The only tryptophan in this target, a viral A-type inclusion protein from Mucilaginibacter, sits beside a histidine, a methionine and a phenylalanine, and together they form a greasy, partly aromatic pocket. Around it lie acidic side chains on one flank and a proline-containing loop on the other. The sequence may be only one domain of the protein.

Target sequence: MKKISIVLLTAFILSGCGDKRAEQKAILGDVLKIHEKVMSDDEQLTKNKMQLDTIIKENKLSKLDSAKLLSAKLVAADSLMDKWMHDFEPDQTKKSTEDAVVYMKAQKKQIMAIDSELNAAVKESNQYLIKVKSK

The binder was a 70-residue minibinder made of two helices joined by a loop.

Starting binder sequence: EKYRLIRRIRYILVRIIRNLRRKRFLRRILRAIRNQQKNDQQQQMRQQIMQLMEQIDQEEQQDMQFFLLL

The two are predicted to dock like this:
């Protein structure tokens, strides 16, 4: 599925090279791809938060501040994704083609930043959870 | 054993909720595409989104079957 989607997006871009409406559709395809990546990573985010919440509840003071900080980072990243999904407007037919492309480019940039923040939070909490389990 | 089952149930529930969020978002994209003029490129994206929703539905069916066997 994902490999087929990449091929289709490439062909779409090439056929619409001089058309702003085709560019808008290509960027929407990129946004969808990134959205699906973020949602795939969100499962690990939730698992990590559940493990951090257990550590916080057991209340080992020497490690409690790190677990609380990482849990807050996971919540913040997930909240950014929820807000972005709520605010995103995929129907841009009421805008000029130029304005629709500007909107879609901004939205792609935003979800790329959310993807990066979510990945960092998951990676950082993974590293913490590995250390806590090993000692 | 009981902790493994409880943990598995919790993770399945988390996946169900995440997939509901995915489906809500994908439906909004489908509605936007339907409101636009038809062309081959929009048709292909619509088909891609429908395939994603089918994968989610299959996963949900498997998750629900787990609960029916309890």
């Amino acid at each position: 599925m994902k490999k087929i989607s990449i091929v289709l997006l490439t062909a779409f871009i090439l056929s619409g090279c001089g058309d702003k409406r085709a560019e808008q559709k290509a960027i929407l395809g990129d946004v969808l791809k990134i959205h699906e990546k973020v949602m795939s990573d969100d499962e690990q985010l939730t698992k990590n938060k559940m493990q951090l919440d257990t550590i916080i509840k057991e209340n080992k003071l020497s490690k409690l501040d790190s677990a609380k900080l990482l849990s807050a980072k996971l919540v913040a990243a997930d909240s950014l994704m929820d807000k972005w999904m709520h605010d995103f407007e995929p129907d841009q037919t009421k805008k000029s083609t130029e304005d629709a492309v500007v909107y879609m480019k901004a939205q792609k940039k935003q979800i790329m930043a959310i993807d990066s923040e979510l990945n960092a939070a998951v990676k950082e909490s993974n590293q913490y959870l590995i250390k806590v389990k090993s000692k | 054993e009981k902790y493994r089952l409880i943990r598995r149930i919790r993770y399945i529930l988390v996946r169900i909720i995440r997939n509901l969020r995915r489906k809500r978002f994908l439906r909004r994209i489908l509605r936007a595409i339907r409101n636009q003029q038809k062309n081959d490129q929009q048709q292909q994206m619509r088909q891609q989104i429908m395939q994603l929703m089918e994968q989610i539905d299959q996963e949900e069916q498997q998750d629900m079957q787990f609960f029916l066997l309890l």

All structures here, and all changes in binding, are a computer model's predictions; nothing was measured.

In the starting model, the binder's Phe25 filled the pocket formed by the target's His35, Trp84, Met85 and Phe88. Along the same first helix, Arg15, Arg18, Arg21 and Arg22 faced acidic target residues, Tyr11 and Val14 lay near Thr46 to Met50, and Ile29 and Ala32 met the loop at Pro90. The second helix ran past the target's Lys25, Leu28, Leu32 and Glu36. This design was the first current lead.

## Variant 1: Asn35Asp

Asn35, near the end of the binder's first helix, only grazed the target's Asp91. The replacement exchanged a neutral amide for a negative charge.

The calculation saw essentially no change, and the current lead stayed as it was. Asp35 kept no lasting contact, while the binder's Arg28 newly rested on Pro90. Two like charges, Asp35 and Asp91, probably had little reason to pair, but the original contact was too slight to matter much.

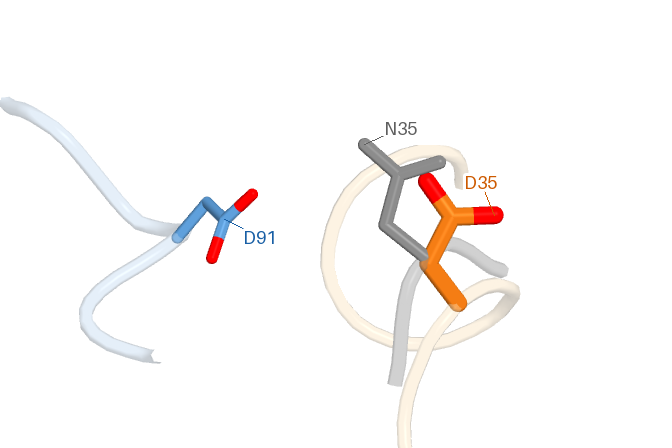
The binder's Asn35Asp replacement is shown near the target's Asp91, with the old side chain gray, the new one orange and the target blue. The close-ups each come from a single predicted structure, whose polar contacts are dashed; the text counts only contacts that most of the models share.

## Variant 2: Tyr11Arg + Arg22Asp + Phe25Ser + Leu52Ala

Tyr11 had covered the target's Lys47 and Met50, and Phe25 had filled the tryptophan pocket. Arg22 had paired with Glu36 and touched Met39, while Leu52, on the second helix, had also lain against Glu36.

Computed binding stayed level, so none of the four was adopted. The binder had, however, moved to a different placement, in which Arg11, Asp22 and Ser25 made no lasting contacts and Ala52 met Pro90. The contacts do not explain why this arrangement scored as well as the old one.

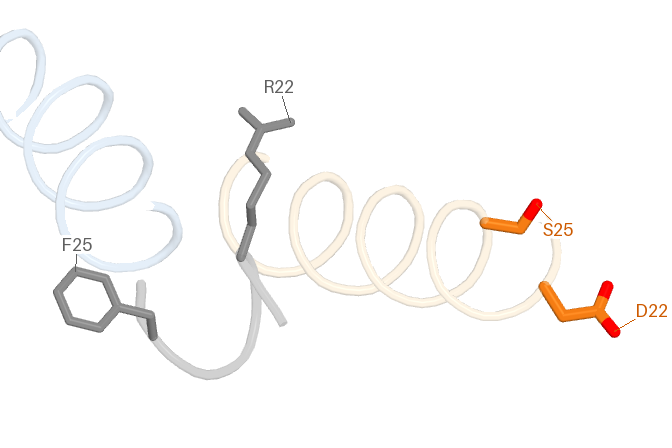
Phe25Ser and Arg22Asp are shown with the old binder laid onto the new placement, where no target residue is close enough to be drawn.

## Variant 3: Val14Phe + Phe25Ala + Ala32Lys + Leu52Ala

Val14 had touched the target's Thr46, and Ala32 had sat on Pro90 and Asp91. Phe25 again gave up its pocket, this time to a methyl group, and Leu52 its place beside Glu36.

This was a far poorer predicted binder, and the lead was retained. The model no longer gave a trustworthy placement, so no new contacts can be read. Losing the large aromatic side chain at 25 may have contributed, though the four replacements cannot be separated.

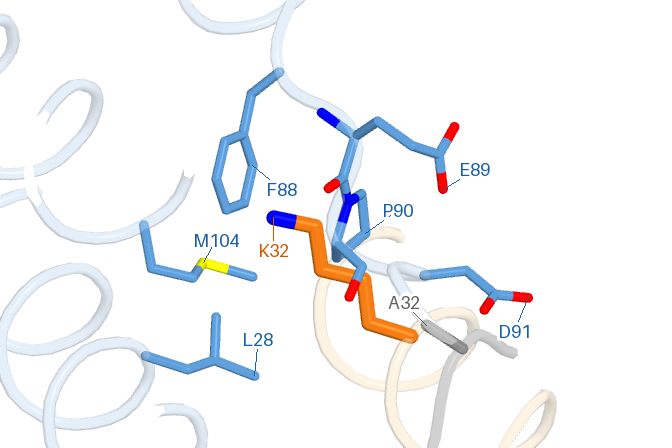
Ala32Lys is shown with the variant laid onto the earlier placement, near the target's Phe88, Pro90 and Asp91.

## Variant 4: Arg21Ala + Phe25His + Ile29Asn + Asn39Glu

Arg21 had paired with the target's Asp42, Asp78 and Asp82 and lain on Met39. Phe25 had occupied the tryptophan pocket, Ile29 had rested on Pro90, and Asn39, in the binder's loop, had brushed Lys25.

The calculation strongly disfavored the combination, and the lead did not change. Again there was no reliable placement from which to read contacts. The set removed a positive charge facing acids and made two greasy positions more polar, which plausibly weakened the interface, but no single replacement can be blamed.

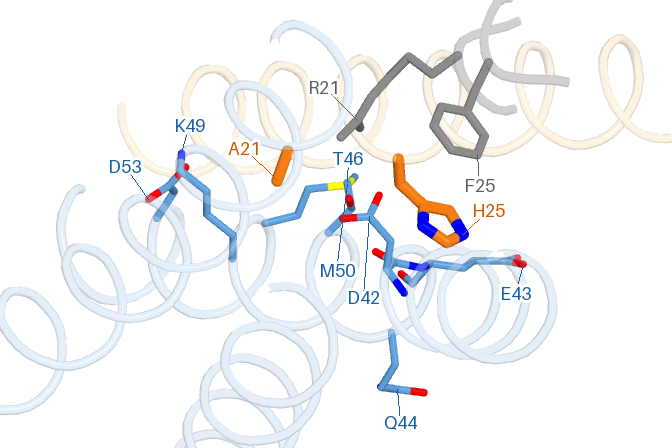
Arg21Ala and Phe25His are shown with the variant laid onto the earlier placement, near the target's Asp42, Glu43 and Met50.

## Variant 5: Ile29Phe

Ile29 had touched the target's Pro90. Phenylalanine offered a larger, aromatic surface at the same point on the first helix.

There was no meaningful predicted gain or loss, so isoleucine remained. Phe29 reached Leu28, Leu32, Phe88 and Pro90, and the binder's Tyr11 gained a hydrogen bond to Glu43 and contact with Thr46. These added contacts do not explain the flat result; a cost elsewhere may have cancelled them.

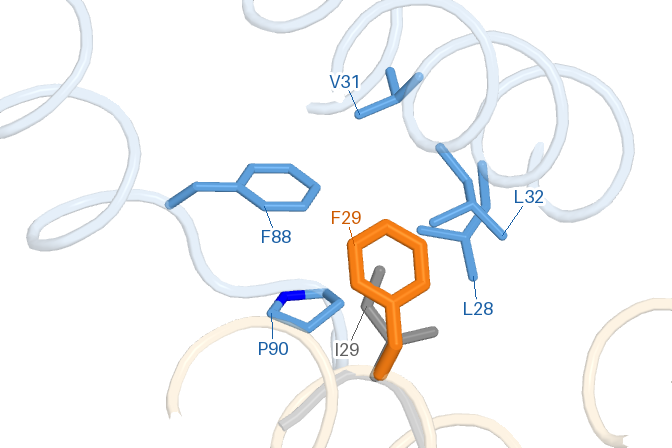
Ile29Phe is shown among the target's Leu28, Leu32, Phe88 and Pro90.

## Variant 6: Arg18Tyr

Arg18 had been busy: its side chain hydrogen-bonded to the backbone of the target's Met39, paired with Glu43, and lay along Met39, Asp42 and Glu43.

Computed binding barely moved, and Arg18 was kept. Tyr18 still covered Met39 and Glu43, although Tyr11 lost its contact with Met50. The tyrosine ring's contact with greasy Met39 may have offset the missing charge pairing.

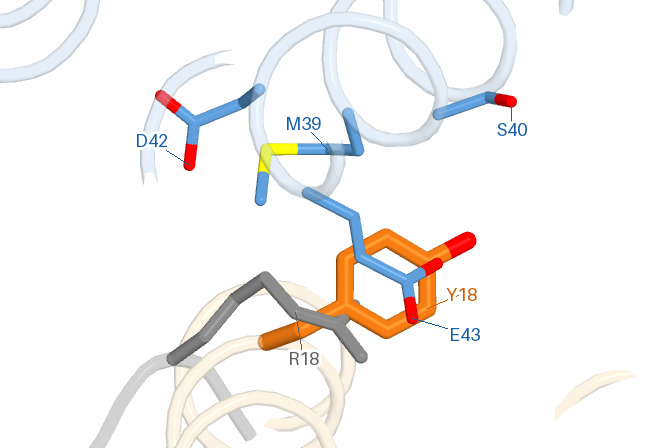
Arg18Tyr is shown beside the target's Met39, Asp42 and Glu43.

## Variant 7: Arg10Gln + Ala32Thr

Arg10 had lain on the target's Met50, near the start of the first helix. At its other end, Ala32 had touched Pro90 and Asp91.

The pair made a better predicted binder, and both replacements were carried forward into a new current lead. Gln10 and Thr32 kept the contacts of the residues they replaced, and the binder's Arg7 gained a hydrogen bond to Thr54. An uncharged side chain may suit Met50 better than arginine, but the gain cannot be divided between the two.

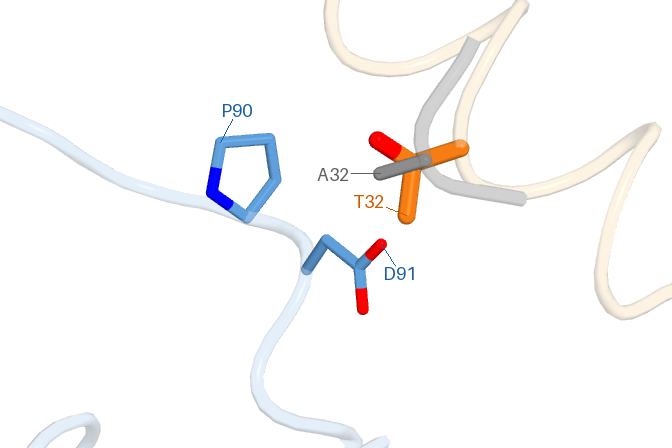
Ala32Thr is shown against the target's Pro90 and Asp91.

## Variant 8: Arg18Lys + Arg28Trp

Arg18 still held Met39, Asp42 and Glu43. Arg28 had used its side chain to hydrogen-bond to the backbone of the target's Met85 and Phe88, beside the tryptophan pocket.

Computed binding went down plainly, and neither replacement was adopted. Lys18 paired with Asp42 and Asp78 and hydrogen-bonded to Thr46. Trp28 covered Phe88, Glu89 and Pro90 but lost both backbone hydrogen bonds, a likely cost of the swap, although the pair was never separated. Arg7 also lost its bond to Thr54, and Arg21 its pairing with Asp78.

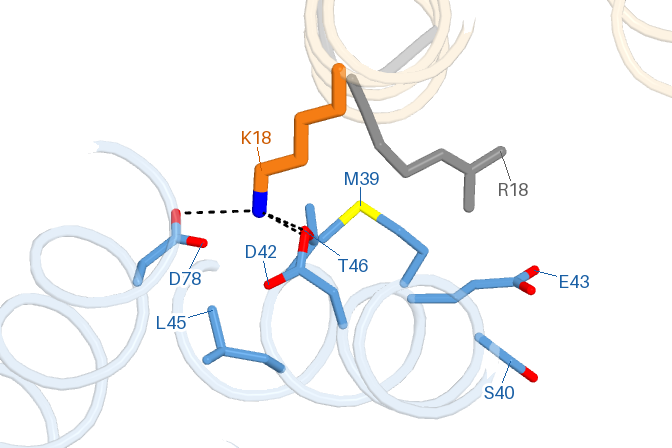
Arg18Lys is shown near the target's Asp42, Thr46 and Asp78.

## Variant 9: Tyr11Phe

Tyr11 lay on the target's Lys47 and Met50. This replacement removed only its hydroxyl group.

The variant was neither favored nor disfavored, and the lead kept its tyrosine. Phe11 touched Glu43, Thr46 and Met50, while Arg7 lost its hydrogen bond to Thr54 and Arg15 its pairing with Glu43. The aromatic ring probably did most of the work here, with the hydroxyl adding little.

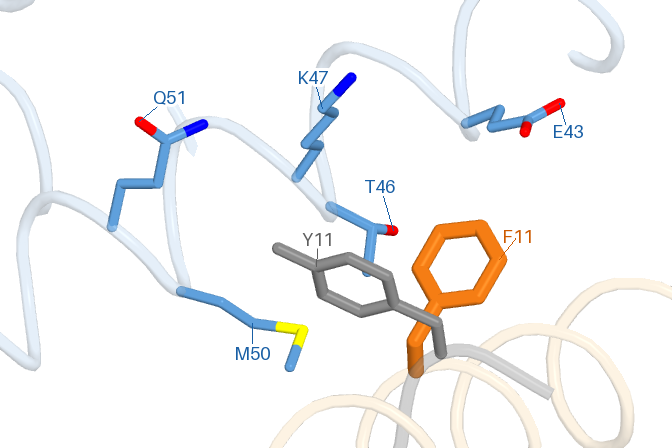
Tyr11Phe is shown over the target's Glu43, Thr46 and Met50.

## Variant 10: Arg21His

In the current lead, Arg21 paired with the target's Asp78 and Asp82. Histidine is smaller and carries less positive charge.

Histidine gave a plain predicted gain on its own and was carried forward. His21 merely skimmed Asp82 and Met85. Around it, Tyr11 gained Thr46, and Arg18 paired with Asp42 instead of Glu43; Arg15 also lost Glu43, and Gln10 lost Met50. On balance, charge pairs disappeared, so the contacts do not explain the improvement.

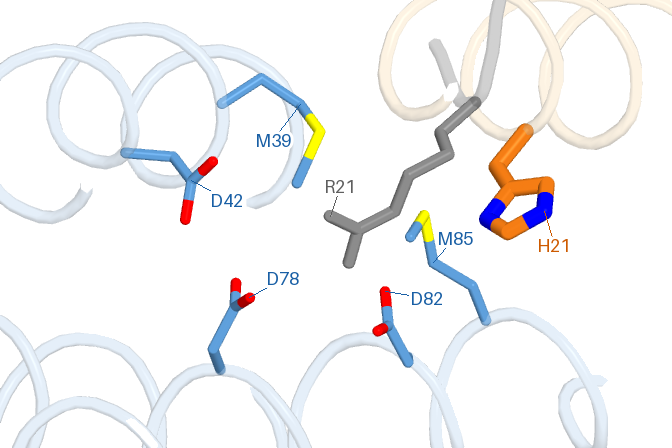
Arg21His is shown near the target's Asp42, Asp78, Asp82 and Met85.

## Variant 11: Arg7Tyr + Tyr11Trp + Leu26Val + Gln42Glu

Arg7 had touched the target's Met50 and Thr54, with a hydrogen bond to Thr54. Tyr11 covered Thr46, Lys47 and Met50, Leu26 lightly met Leu32 and Glu36, and Gln42, on the second helix, lay on Lys25.

This was a poorer predicted binder by a plain margin, and the lead stood. Tyr7 kept only Met50, Trp11 added Glu43, Val26 changed little, and Glu42 paired with Lys25. Arg15 regained Glu43, but Arg28 lost Pro90. The missing hydrogen bond to Thr54 may have counted against the set; which replacement did the harm is unknown.

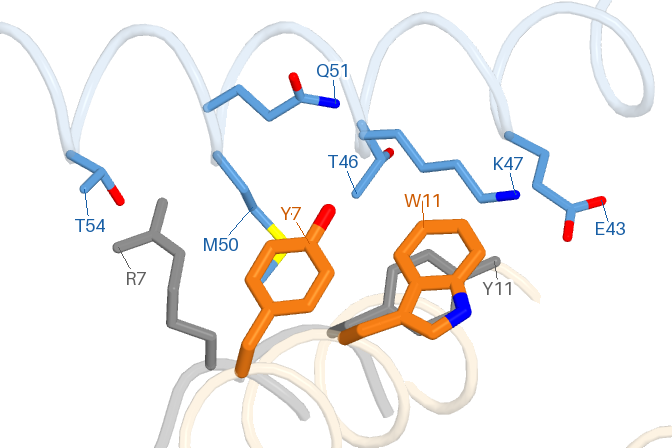
Tyr11Trp and Arg7Tyr are shown near the target's Glu43, Lys47, Met50 and Thr54.

## Variant 12: Arg22Gln + Gln42Asn + Met45Leu + Leu52Val

Arg22 had paired with the target's Glu36 and touched Met39. On the second helix, Gln42 lay on Lys25, Met45 on Leu28, and Leu52 on Glu36.

The calculation favored the set plainly, and all four replacements entered the new current lead. Gln22 lay on His35 and Met39, Asn42 gained a hydrogen bond to Lys25, Leu45 touched Lys25 and Leu28, and Val52 stayed by Glu36. The binder's Gln41 also hydrogen-bonded to the backbone of Ala22. These extra polar contacts along the second helix may have helped, but credit belongs to the group.

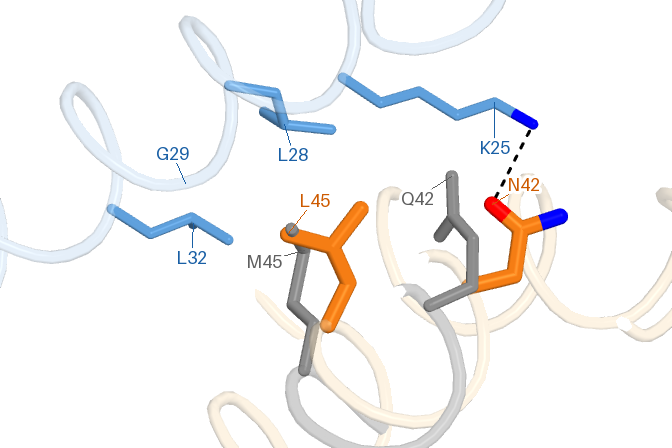
Met45Leu and Gln42Asn are shown near the target's Lys25, Leu28 and Leu32.

## Variant 13: Gln22His + Gln41Arg + Leu45Glu + Gln48Ile

Gln22 touched the target's His35 and Met39, and Leu45 touched Lys25 and Leu28. Gln41 and Gln48 hydrogen-bonded to the backbone of Ala22 and Gly29, respectively.

Computed binding fell sharply, and nothing was adopted. His22 bonded to Glu36, and Glu45 touched Leu32, but Arg41 and Ile48 held no lasting contact and Asn42 let go of Lys25. Losing the second helix's polar contacts together is a likely reason, with no one replacement isolated.

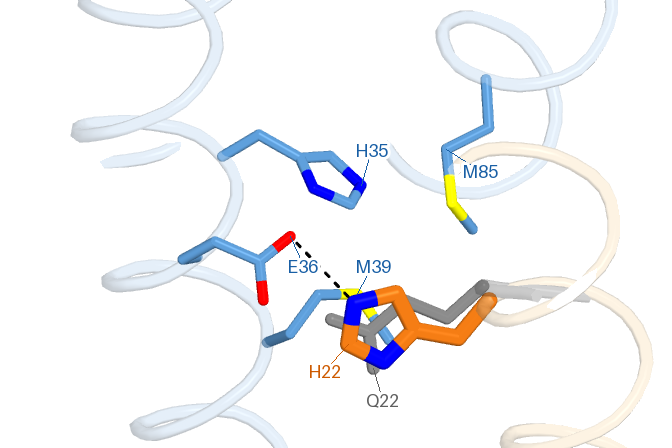
Gln22His is shown beside the target's His35, Glu36 and Met39.

## Variant 14: Phe25Ser + Gln48Tyr

Phe25 still filled the pocket of His35, Trp84, Met85 and Phe88. Gln48 hydrogen-bonded to the backbone of the target's Gly29 and touched Leu32.

There was a large predicted loss, and the lead was unchanged. No dependable placement emerged, so the new contacts are unknown. Small, polar serine was probably a poor substitute for phenylalanine in a greasy pocket, though Gln48Tyr may share the blame.

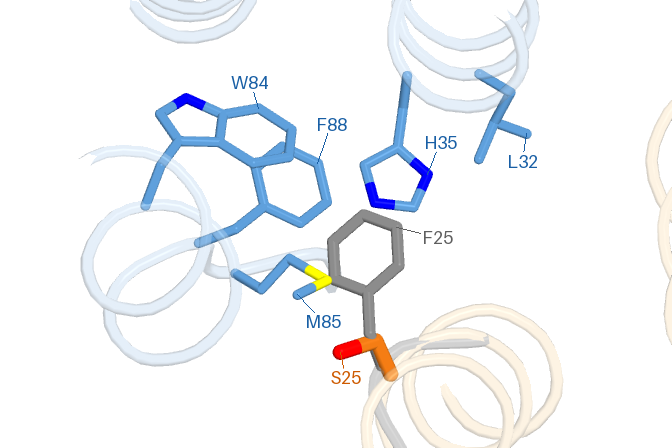
Phe25Ser is shown with the variant laid onto the earlier placement, near the target's His35, Trp84, Met85 and Phe88.

## Variant 15: Gln10Arg + Gln36Glu + Gln41Phe + Leu45Phe

Gln10 skimmed the target's Met50, and Gln36, in the loop, hydrogen-bonded to Lys25. Gln41 held the backbone of Ala22, and Leu45 touched Lys25 and Leu28.

The combination was a far poorer predicted binder, and the lead remained. Arg10 paired with Asp53 and Glu36 with Lys25, while Phe45 reached Leu28, Gly29 and Leu32. Phe41 made no lasting contact, and Gln48 lost its bond to Gly29. The two bulky rings may have disturbed the second helix's fit, outweighing the new charge pairs.

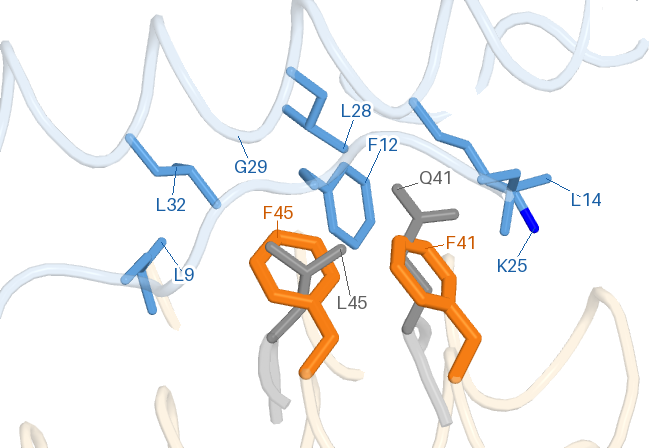
Leu45Phe and Gln41Phe are shown near the target's Lys25, Leu28, Gly29 and Leu32.

## Variant 16: Ile29Val + Gln41Glu

Ile29 touched the target's Phe88 and Pro90. Gln41 hydrogen-bonded to the backbone of Ala22 and lay on Ala22 and Lys25.

The calculation put the pair level with the lead, which was kept. Val29 met Leu32 and Pro90; Glu41 stayed on Ala22 and Lys25 but lost the hydrogen bond. Attraction between Glu41 and Lys25 may have offset that loss.

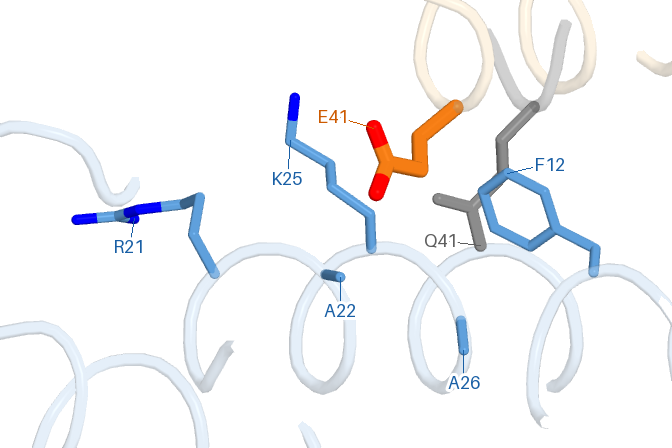
Gln41Glu is shown near the target's Ala22 and Lys25.

## The best design and what this target wants

The overall best was the lead from variant 12, a far better predicted binder than the starting design. It combined Arg10Gln, Arg21His, Arg22Gln, Ala32Thr, Gln42Asn, Met45Leu and Leu52Val.

Best binder sequence: EKYRLIRRIQYILVRIIRNLHQKRFLRRILRTIRNQQKNDQNQQLRQQIMQVMEQIDQEEQQDMQFFLLL

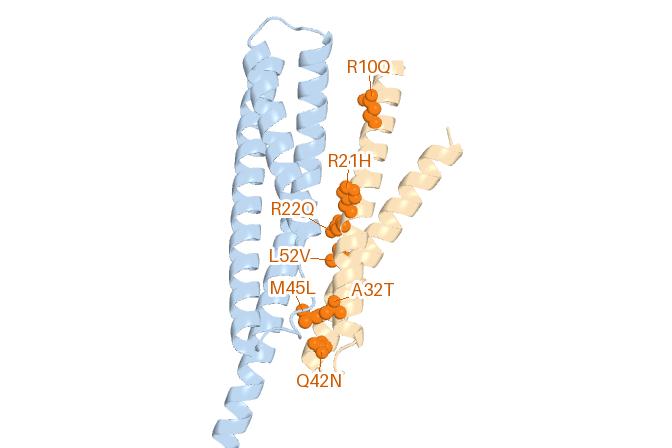
The whole complex shows the target in pale blue and the binder in pale orange, with side chains that differ from the start as orange spheres.

The predictions favor a large aromatic side chain at binder position 25, filling the pocket of His35, Trp84, Met85 and Phe88. Serine, alanine and histidine there always came with other replacements, and each time the placement shifted or became unreliable. Beside it, Arg28 is worth keeping for its hydrogen bonds to the backbone of Met85 and Phe88. Position 29 wants a greasy side chain against Phe88 and Pro90; isoleucine and phenylalanine scored alike.

Facing the acidic flank, more positive charge was not automatically better. Histidine at 21 was favored on its own, and tyrosine at 18 cost nothing. Position 11 suits tyrosine or phenylalanine over Thr46 and Met50.

On the second helix, the predictions favor Gln41 and Gln48 reaching the backbone of Ala22 and Gly29, Asn42 at Lys25, and a mid-sized greasy residue such as Leu45 against Leu28. Glutamate or phenylalanine at 45, and arginine or phenylalanine at 41, appeared only in sets with large predicted losses, so they are best avoided, though none was isolated. One blemish remains: the binder's Glu59 lies near the target's Glu43, and a neutral or positive residue there is an untried idea.